Client: A glutamate on one of my target's helices sits among aromatic, aliphatic and charged side chains of my 85-residue minibinder. The target is the solute binding protein of a Bifidobacterium ABC transporter system.

Target: MHARLRTISRAILTISLAVGLCGCGTSVNVSAPGQAKGPVMSIGVPADEPGVGWYHDGEYSGLSVEVAKYVAKVLGYGDEQLFFHSQTPATRLDRLDDGSVDFAMVTFAYDGGKNALEMDHTQTADGTRYEVSGPYLVARNQLLVRADDARRLPDVQSLDGRTVCTVAGEYSGEQLHDRHPRIKILQRADYSECSASLLVGQSDAIAGPQPILAGLRKDGGTRYLHLQEDSYGTQAFGIAVKADQRKLMELIDTALQQMVDDGAWDAQIDAMETELGMHVDLSLNPVTVARSQDDE

Starting binder: MFRFFFRFSGDPKHAGFYFHPKQIRALVKALVERFGGLSPEERQKARELYEKIVELAQEGRKNPSPEIQAELDRLFEELDEILDK

Co-folded model of the target and the binder:
């Protein structure tokens, strides 16, 4: 690599990133018939959850991204019509509120079991009302510890008096605090900050749902990170829409049920389990989220 | 540089003050590979630098400025140097 190439490469990289953004925005503005009222579908996704919602080198990947793509396809949007917006758990509703996304991939409190047909779809978080589809995955809330501490910190109660990193706006941290008030909370903006806090020794664990923690473990290496088998609660992965978009919420539920019924859900879960070295709890999944439309 | 941050946030008001995701992820990878080989003194310095980074990022999210972003970049470079020796 020549010195002039390094300088030019930085300039070229900057220009390439700008062109890539312009190309994506331009190509997806074509008007198309759609159930979200536009030529594109804009989707809020996590960006810092390896294997679940991950942004790397201009691409989004992971289970929640694949679920979003499947739902969008059922609603009549091809991949070239999708525009993803990164979010953290704390900011997950911001673009719904300002209208810059049509739906957002979220987690939420859920205790309805494997049948969500009677679920109250209306949610309120931080004073914001929204409708939620799903769940498309129910997970146990667990703790990720340093591997060197696995014998010393074997379960949730062993963290009493110790510091656990939580992510702002993520329900598993609130549930941890409510159920284990002697655990000290270190709050960070997203999961990679918690990974760094754990690895430098500022915290002794990371709180989160199992798939997200399994992603962090894979990203940090199973030599260094250990996922406790113990759990302290559950939560669900779902799809948030604006409060006045109940028809869109219902169409998304129909699409999620189709994903379960046609085997695409199983295929995506198998892929995630293989990638992350974990198993989804089949006593909690899959969830039935819609009825047959033919009986109406 | 600022345009790259803008893309990650997707919101001009917040663009400068999410972490540079590439920086924090590179830090996690470097910590995995190198932190255990540091002296106790170097480990303590790395922890102190990381705490400064987080505190400054929180301030930058509330009060965005190019000066905060430049200092975050400097702190990440200093931390990377400790990890690289």
């Amino acid at each position: 690599m020549h010195a002039r190439l390094r300088t030019i490469s930085r300039a070229i990289l900057t220009i390439s990133l700008a062109v890539g953004l312009c190309g994506c925005g331009t190509s997806v503005n074509v008007s198309a018939p759609g159930q979200a009222k536009g030529p594109v579908m804009s989707i809020g996704v996590p960006a810092d959850e390896p294997g679940v919602g991950w942004y790397h080198d201009g691409e989004y990947s992971g289970l929640s991204v694949e679920v979003a793509k499947y739902v969008a396809k059922v609603l009549g949007y091809g991949d070239e019509q999708l525009f993803f917006h990164s979010q953290t758990p704390a900011t997950r509703l911001d673009r719904l509120d300002d209208g810059s996304v049509d739906f957002a991939m979220v987690t939420f409190a859920y205790d309805g079991g494997k049948n969500a047909l009677e679920m109250d779809h209306t949610q309120t978080a931080d004073g914001t009302r929204y409708e939620v589809s799903g769940p498309y995955l129910v997970a146990r809330n667990q703790l990720l510890v340093r591997a060197d501490d696995a014998r010393r910190l074997p379960d949730v109660q062993s963290l009493d008096g110790r510091t656990v990193c939580t992510v702002a706006g993520e329900y598993s941290g609130e549930q941890l605090h409510d159920r284990h008030p002697r655990i000290k909370i270190l709050q960070r903006a997203d999961y990679s900050e918690c990974s760094a806090s754990l690895l430098v020794g500022q915290s002794d664990a990371i709180a989160g749902p199992q798939p997200i923690l399994a992603g962090l473990r894979k990203d940090g290496g199973t030599r260094y990170l250990h996922l406790q088998e113990d759990s302290y609660g559950t939560q669900a992965f779902g799809i948030a829409v604006k409060a006045d978009q109940r028809k869109l919420m219902e169409l998304i539920d129909t699409a999620l049920q189709q994903m379960v019924d046609d085997g695409a859900w199983d295929a995506q879960i198998d892929a995630m389990e293989t990638e992350l070295g974990m198993h989804v709890d089949l006593s909690l999944n899959p969830v039935t989220v819609a009825r047959s439309q033919d009986d109406e | 540089m600022f345009r790259f941050f803008f893309r990650f946030s997707g919101d001009p008001k917040h663009a400068g003050f999410y972490f540079h995701p590439k920086q924090i992820r590179a830090l996690v990878k470097a910590l995995v590979e190198r932190f255990g080989g540091l002296s106790p003194e170097e480990r303590q310095k790395a922890r102190e630098l990381y705490e400064k980074i987080v505190e400054l990022a929180q301030e930058g999210r509330k009060n965005p400025s190019p000066e905060i972003q430049a200092e975050l970049d400097r702190l990440f470079e200093e931390l990377d140097e400790i990890l690289d020796k």

Consultant: That is target E193, on a helix that also presents the nonpolar A196, L199 and V200 to the binder's second and third helices. All structures and binding effects here are a model's best guesses, computed rather than measured.

Client: Does V32E with F35Y make this a better binder?

Consultant: No, it is predicted to be a far worse one. Binder V32 rests against target L199, G220 and Y224, and binder F35 against target V200. The mutant cannot be placed reliably. A charge and a hydroxyl may suit this largely nonpolar patch poorly, though either mutation could be responsible. The starting design remains the incumbent, the best so far.

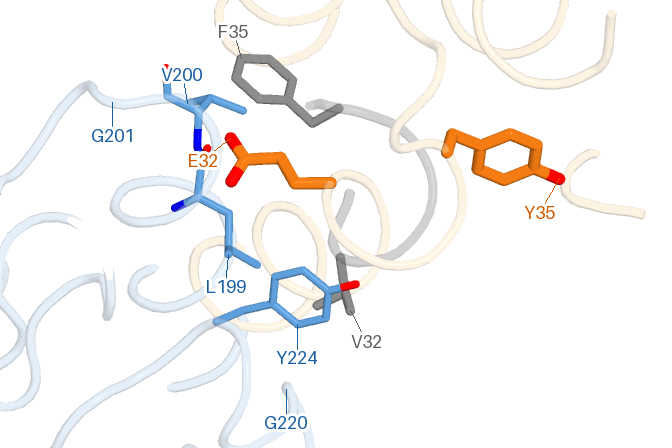
V32E and F35Y by target L199, V200 and Y224, with old side chains gray, new ones orange and target residues blue. Throughout, dashed lines are the polar contacts of just the one model drawn; the text goes by what most predictions agree on, which may be fewer bonds.

Client: Is F19N with V32I a gain or a loss for binding?

Consultant: Seemingly a large loss, as modelled. Binder F19 lies against target E193, whereas asparagine finds no lasting partner. Binder I32 keeps the valine's neighbours, but the pose moves: binder R61 loses its salt bridge to target E193, while binder K29 gains one to target D219. Weaker support around the glutamate may be the cost.

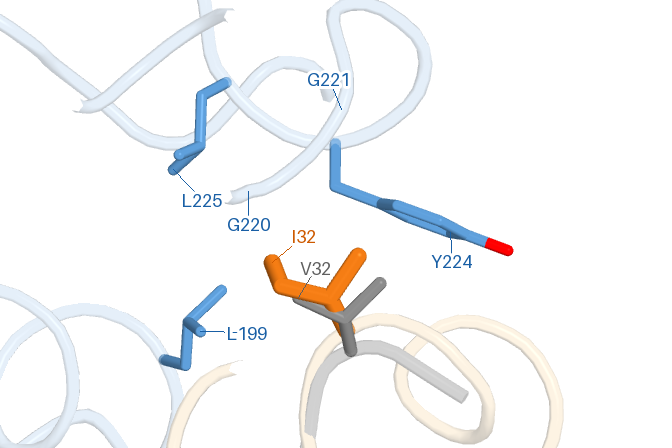
V32I by target L199, G220 and Y224.

Client: Indicate whether K22H with R25F raises, lowers or preserves binding.

Consultant: It lowers predicted binding sharply. Binder K22 only grazes target D57, but binder R25 forms a salt bridge with target D48, hydrogen-bonds to the backbone of target A47 and Y55, and leans on target W54. Phenylalanine cannot supply those polar bonds, which may be why no dependable pose emerges.

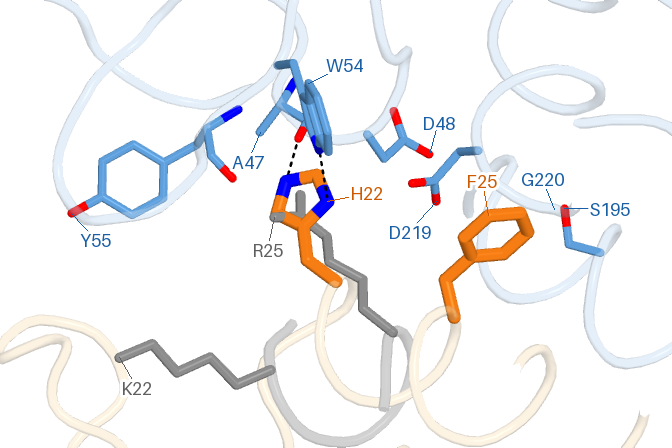
R25F and K22H, with target A47, D48, W54 and Y55.

Client: Does Y18N with I24M improve the binder?

Consultant: Yes, it is predicted to. Binder position 18 has no stable contact before or after, and binder M24 meets target S192 and E193 just as isoleucine does. Flexible, unbranched methionine may settle more easily as the pose adjusts, but the contacts don't explain the gain. This mutant becomes the incumbent.

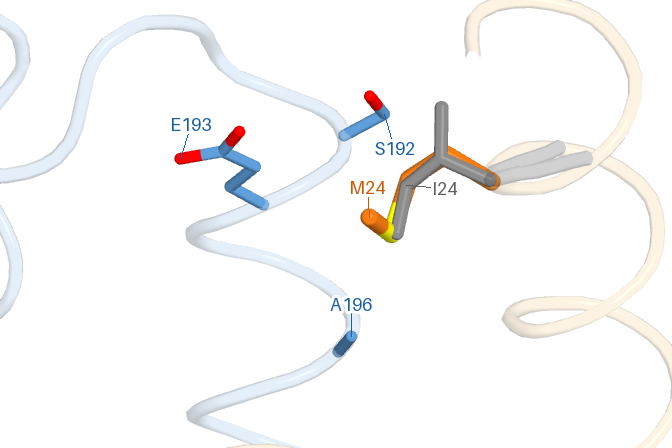
I24M by target S192, E193 and A196.

Client: In your view, is R47H with R61S a gain or a loss?

Consultant: A large predicted loss. Binder R47 touches target V200 and hydrogen-bonds through its own backbone to target Q202. Binder R61 touches target A189 and pairs with target E193. The mutant has no convincing placement, perhaps because histidine and serine lack arginine's reach and dependable positive charge.

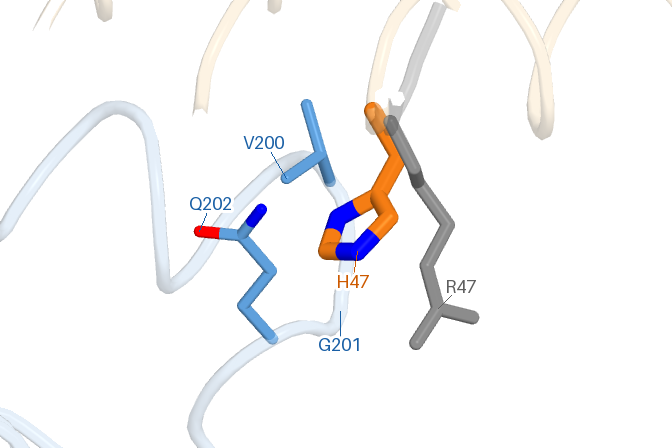
R47H by target V200, G201 and Q202.

Client: Does K13R with Y50L raise, lower or preserve binding?

Consultant: It lowers it greatly in the prediction. Binder K13, in a loop, merely brushes target D98. Binder Y50, on the third helix, covers target A196 and S197 and hydrogen-bonds to the backbone of target E193. The mutant's pose is uncertain, and losing the tyrosine seems the likelier cause.

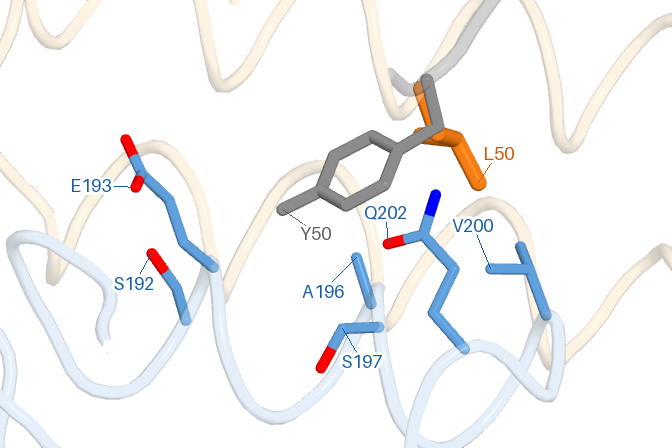
Y50L by target E193, A196 and S197.

Client: Do V28I and V32F make a better binder?

Consultant: No, a much worse one is expected. Binder V28 sits on target S195 and A196, and binder V32, a helical turn along, on target L199, G220 and Y224. No reliable pose remains. Enlarging both may crowd the second helix off the target.

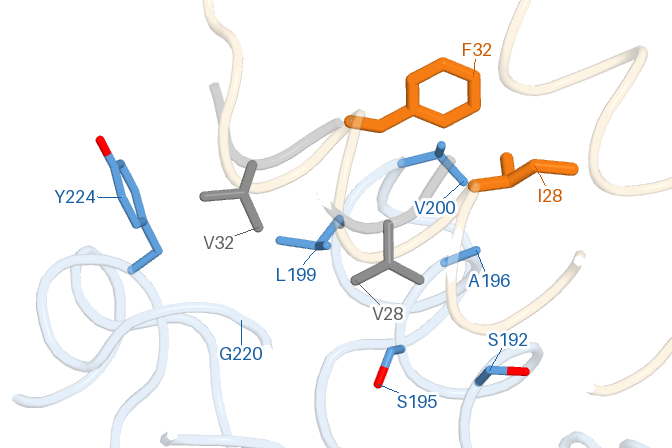
V32F and V28I by target S195, A196, L199 and Y224.

Client: Would you call H20Y with P21F a gain or a loss?

Consultant: A gain, as computed. Neither original residue holds a steady contact. In the shifted pose, binder Y20 hydrogen-bonds to target E193 and binder F21 rests on target A47 and D48. The larger aromatics seem to extend the interface to the start of the second helix. Both pass into the incumbent, their contributions unseparated.

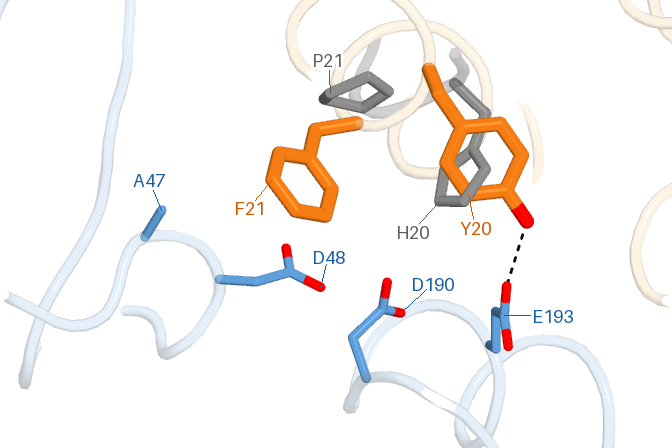
P21F and H20Y by target A47, D48, D190 and E193.

Client: Indicate whether R7E with R47P raises, lowers or preserves binding.

Consultant: It lowers modelled binding severely. Binder position 7 has no regular partner either way. Binder R47 lies against target V200 and hydrogen-bonds to its backbone; proline does neither and may distort the third helix. Consistent with that, the pose moves and binder V54 and R61 lose target R188 and E193 respectively, although binder N18 reaches target Y55.

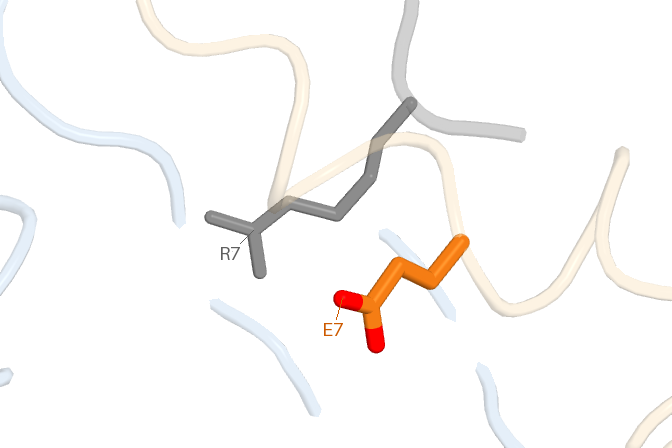
R7E, with no target residue near enough to draw.

Client: Does V28I with V32A make a better binder?

Consultant: Yes, by prediction it does. The pose shifts, and binder I28 touches target S192 and S195 instead of S195 and A196. Binder A32 gives up target G220 but keeps L199 and Y224. Binder N18 and E33 also pick up target Y55 and Y224 respectively. Since V28I fares badly alongside V32F, a small residue at 32 plausibly lets the helix seat better, though positions 20 and 21 also differ between those mutants. This is the new incumbent.

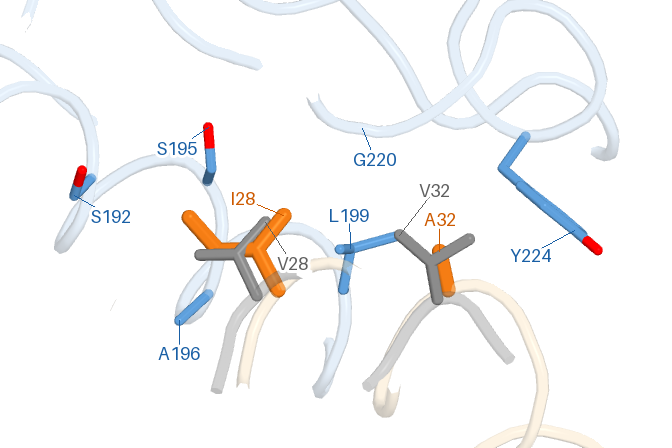
V28I and V32A by target S192, S195, L199 and Y224.

Client: Is K22N with Y50F a gain or a loss?

Consultant: Seemingly neither; the prediction is a wash, and the incumbent stays. Binder position 22 has no steady contact in either form. As the pose shifts, binder F50 lacks the hydrogen bond but lies against target E193, A196, S197 and Q202. Set beside the leucine mutant, this suggests that the ring matters more than its hydroxyl.

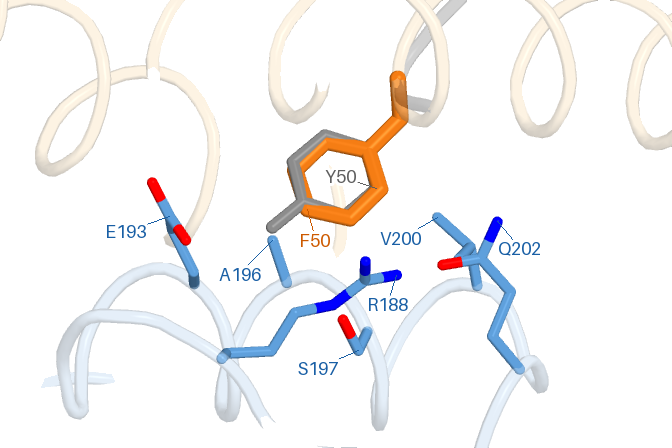
Y50F by target E193, A196, S197 and Q202.

Client: Does R25F with E33D raise, lower or preserve binding?

Consultant: It lowers computed binding steeply. Binder position 25 trades its network with target A47, D48, W54 and Y55 for contact with target D219, and the shorter binder D33 hardly reaches target Y224. The pose moves, and binder R61 loses a salt bridge to target D190. Both mutants carrying R25F fare badly, which implicates the arginine's loss without isolating it.

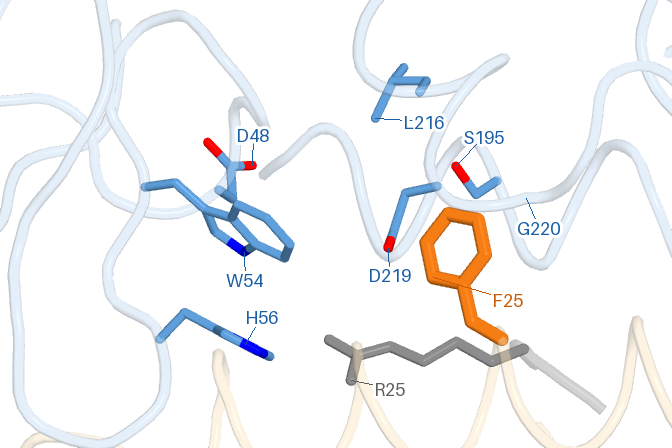
R25F, with target D48, W54 and D219.

Client: Does S9G with E51Q improve the binder?

Consultant: No, predicted binding is about the same, so neither is kept. Binder position 9 stays out of the interface. Binder Q51 retains the hydrogen bond to target Q202 but, being neutral, forfeits the salt bridge to target R188. Binder N18 also leaves target Y55. Both lost contacts appear dispensable.

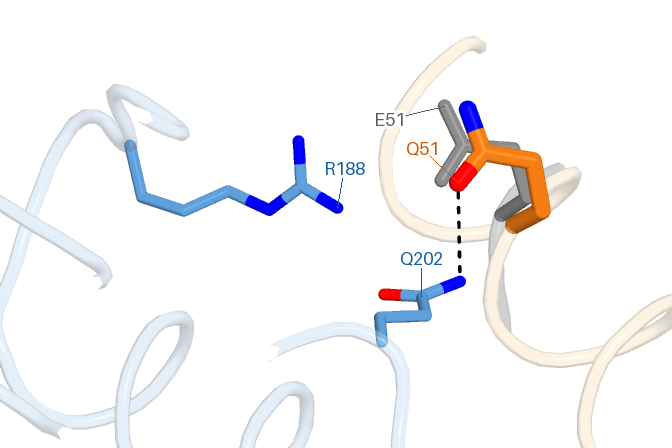
E51Q by target R188 and Q202.

Client: Is N18Q with E33K a gain or a loss?

Consultant: Neither, as modelled, and the incumbent stands. The longer binder Q18 adds a hydrogen bond to target Y55, and binder K33 still touches target Y224 despite the reversed charge. Binder F21 gains target A47, while binder K29 loses a hydrogen bond to the backbone of target D219. These changes may offset one another.

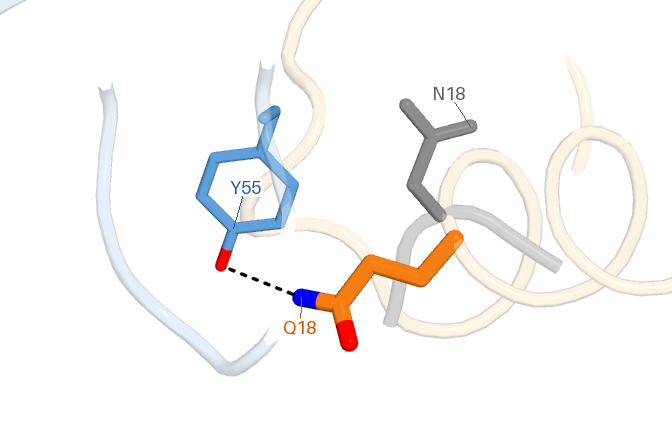
N18Q by target Y55.

Client: Which design is best overall?

Consultant: The one carrying Y18N, H20Y, P21F, I24M, V28I and V32A. It is predicted to bind far better than the start, with a confidently modelled interface.

Final binder: MFRFFFRFSGDPKHAGFNFYFKQMRALIKALAERFGGLSPEERQKARELYEKIVELAQEGRKNPSPEIQAELDRLFEELDEILDK

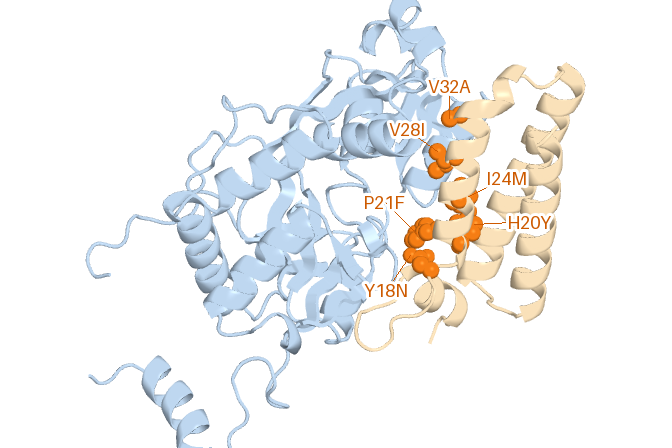
The final complex, target pale blue and binder pale orange, with side chains that differ from the start as orange spheres.

Client: What does this target want from a binder?

Consultant: The predictions favor nonpolar packing along the target helix from S192 to V200, bordered by polar bonds. On the binder, that means M24, I28, L31 and F35, a small residue at 32, and tyrosine or phenylalanine at 50. Aromatics at binder 20 and 21 are favored as a pair, reaching target E193, D48 and D190. So are arginines at binder 25 for target D48 and nearby backbone, at 47 for target V200, and at 61 for target D190 and E193. Binder 18, 33 and 51 seem to accept other polar side chains.

Because the mutations come in pairs, individual blame is an inference, but the predictions argue against replacing those arginines, putting proline at binder 47, removing the ring at 50, or placing glutamate or a bulky aromatic at 32.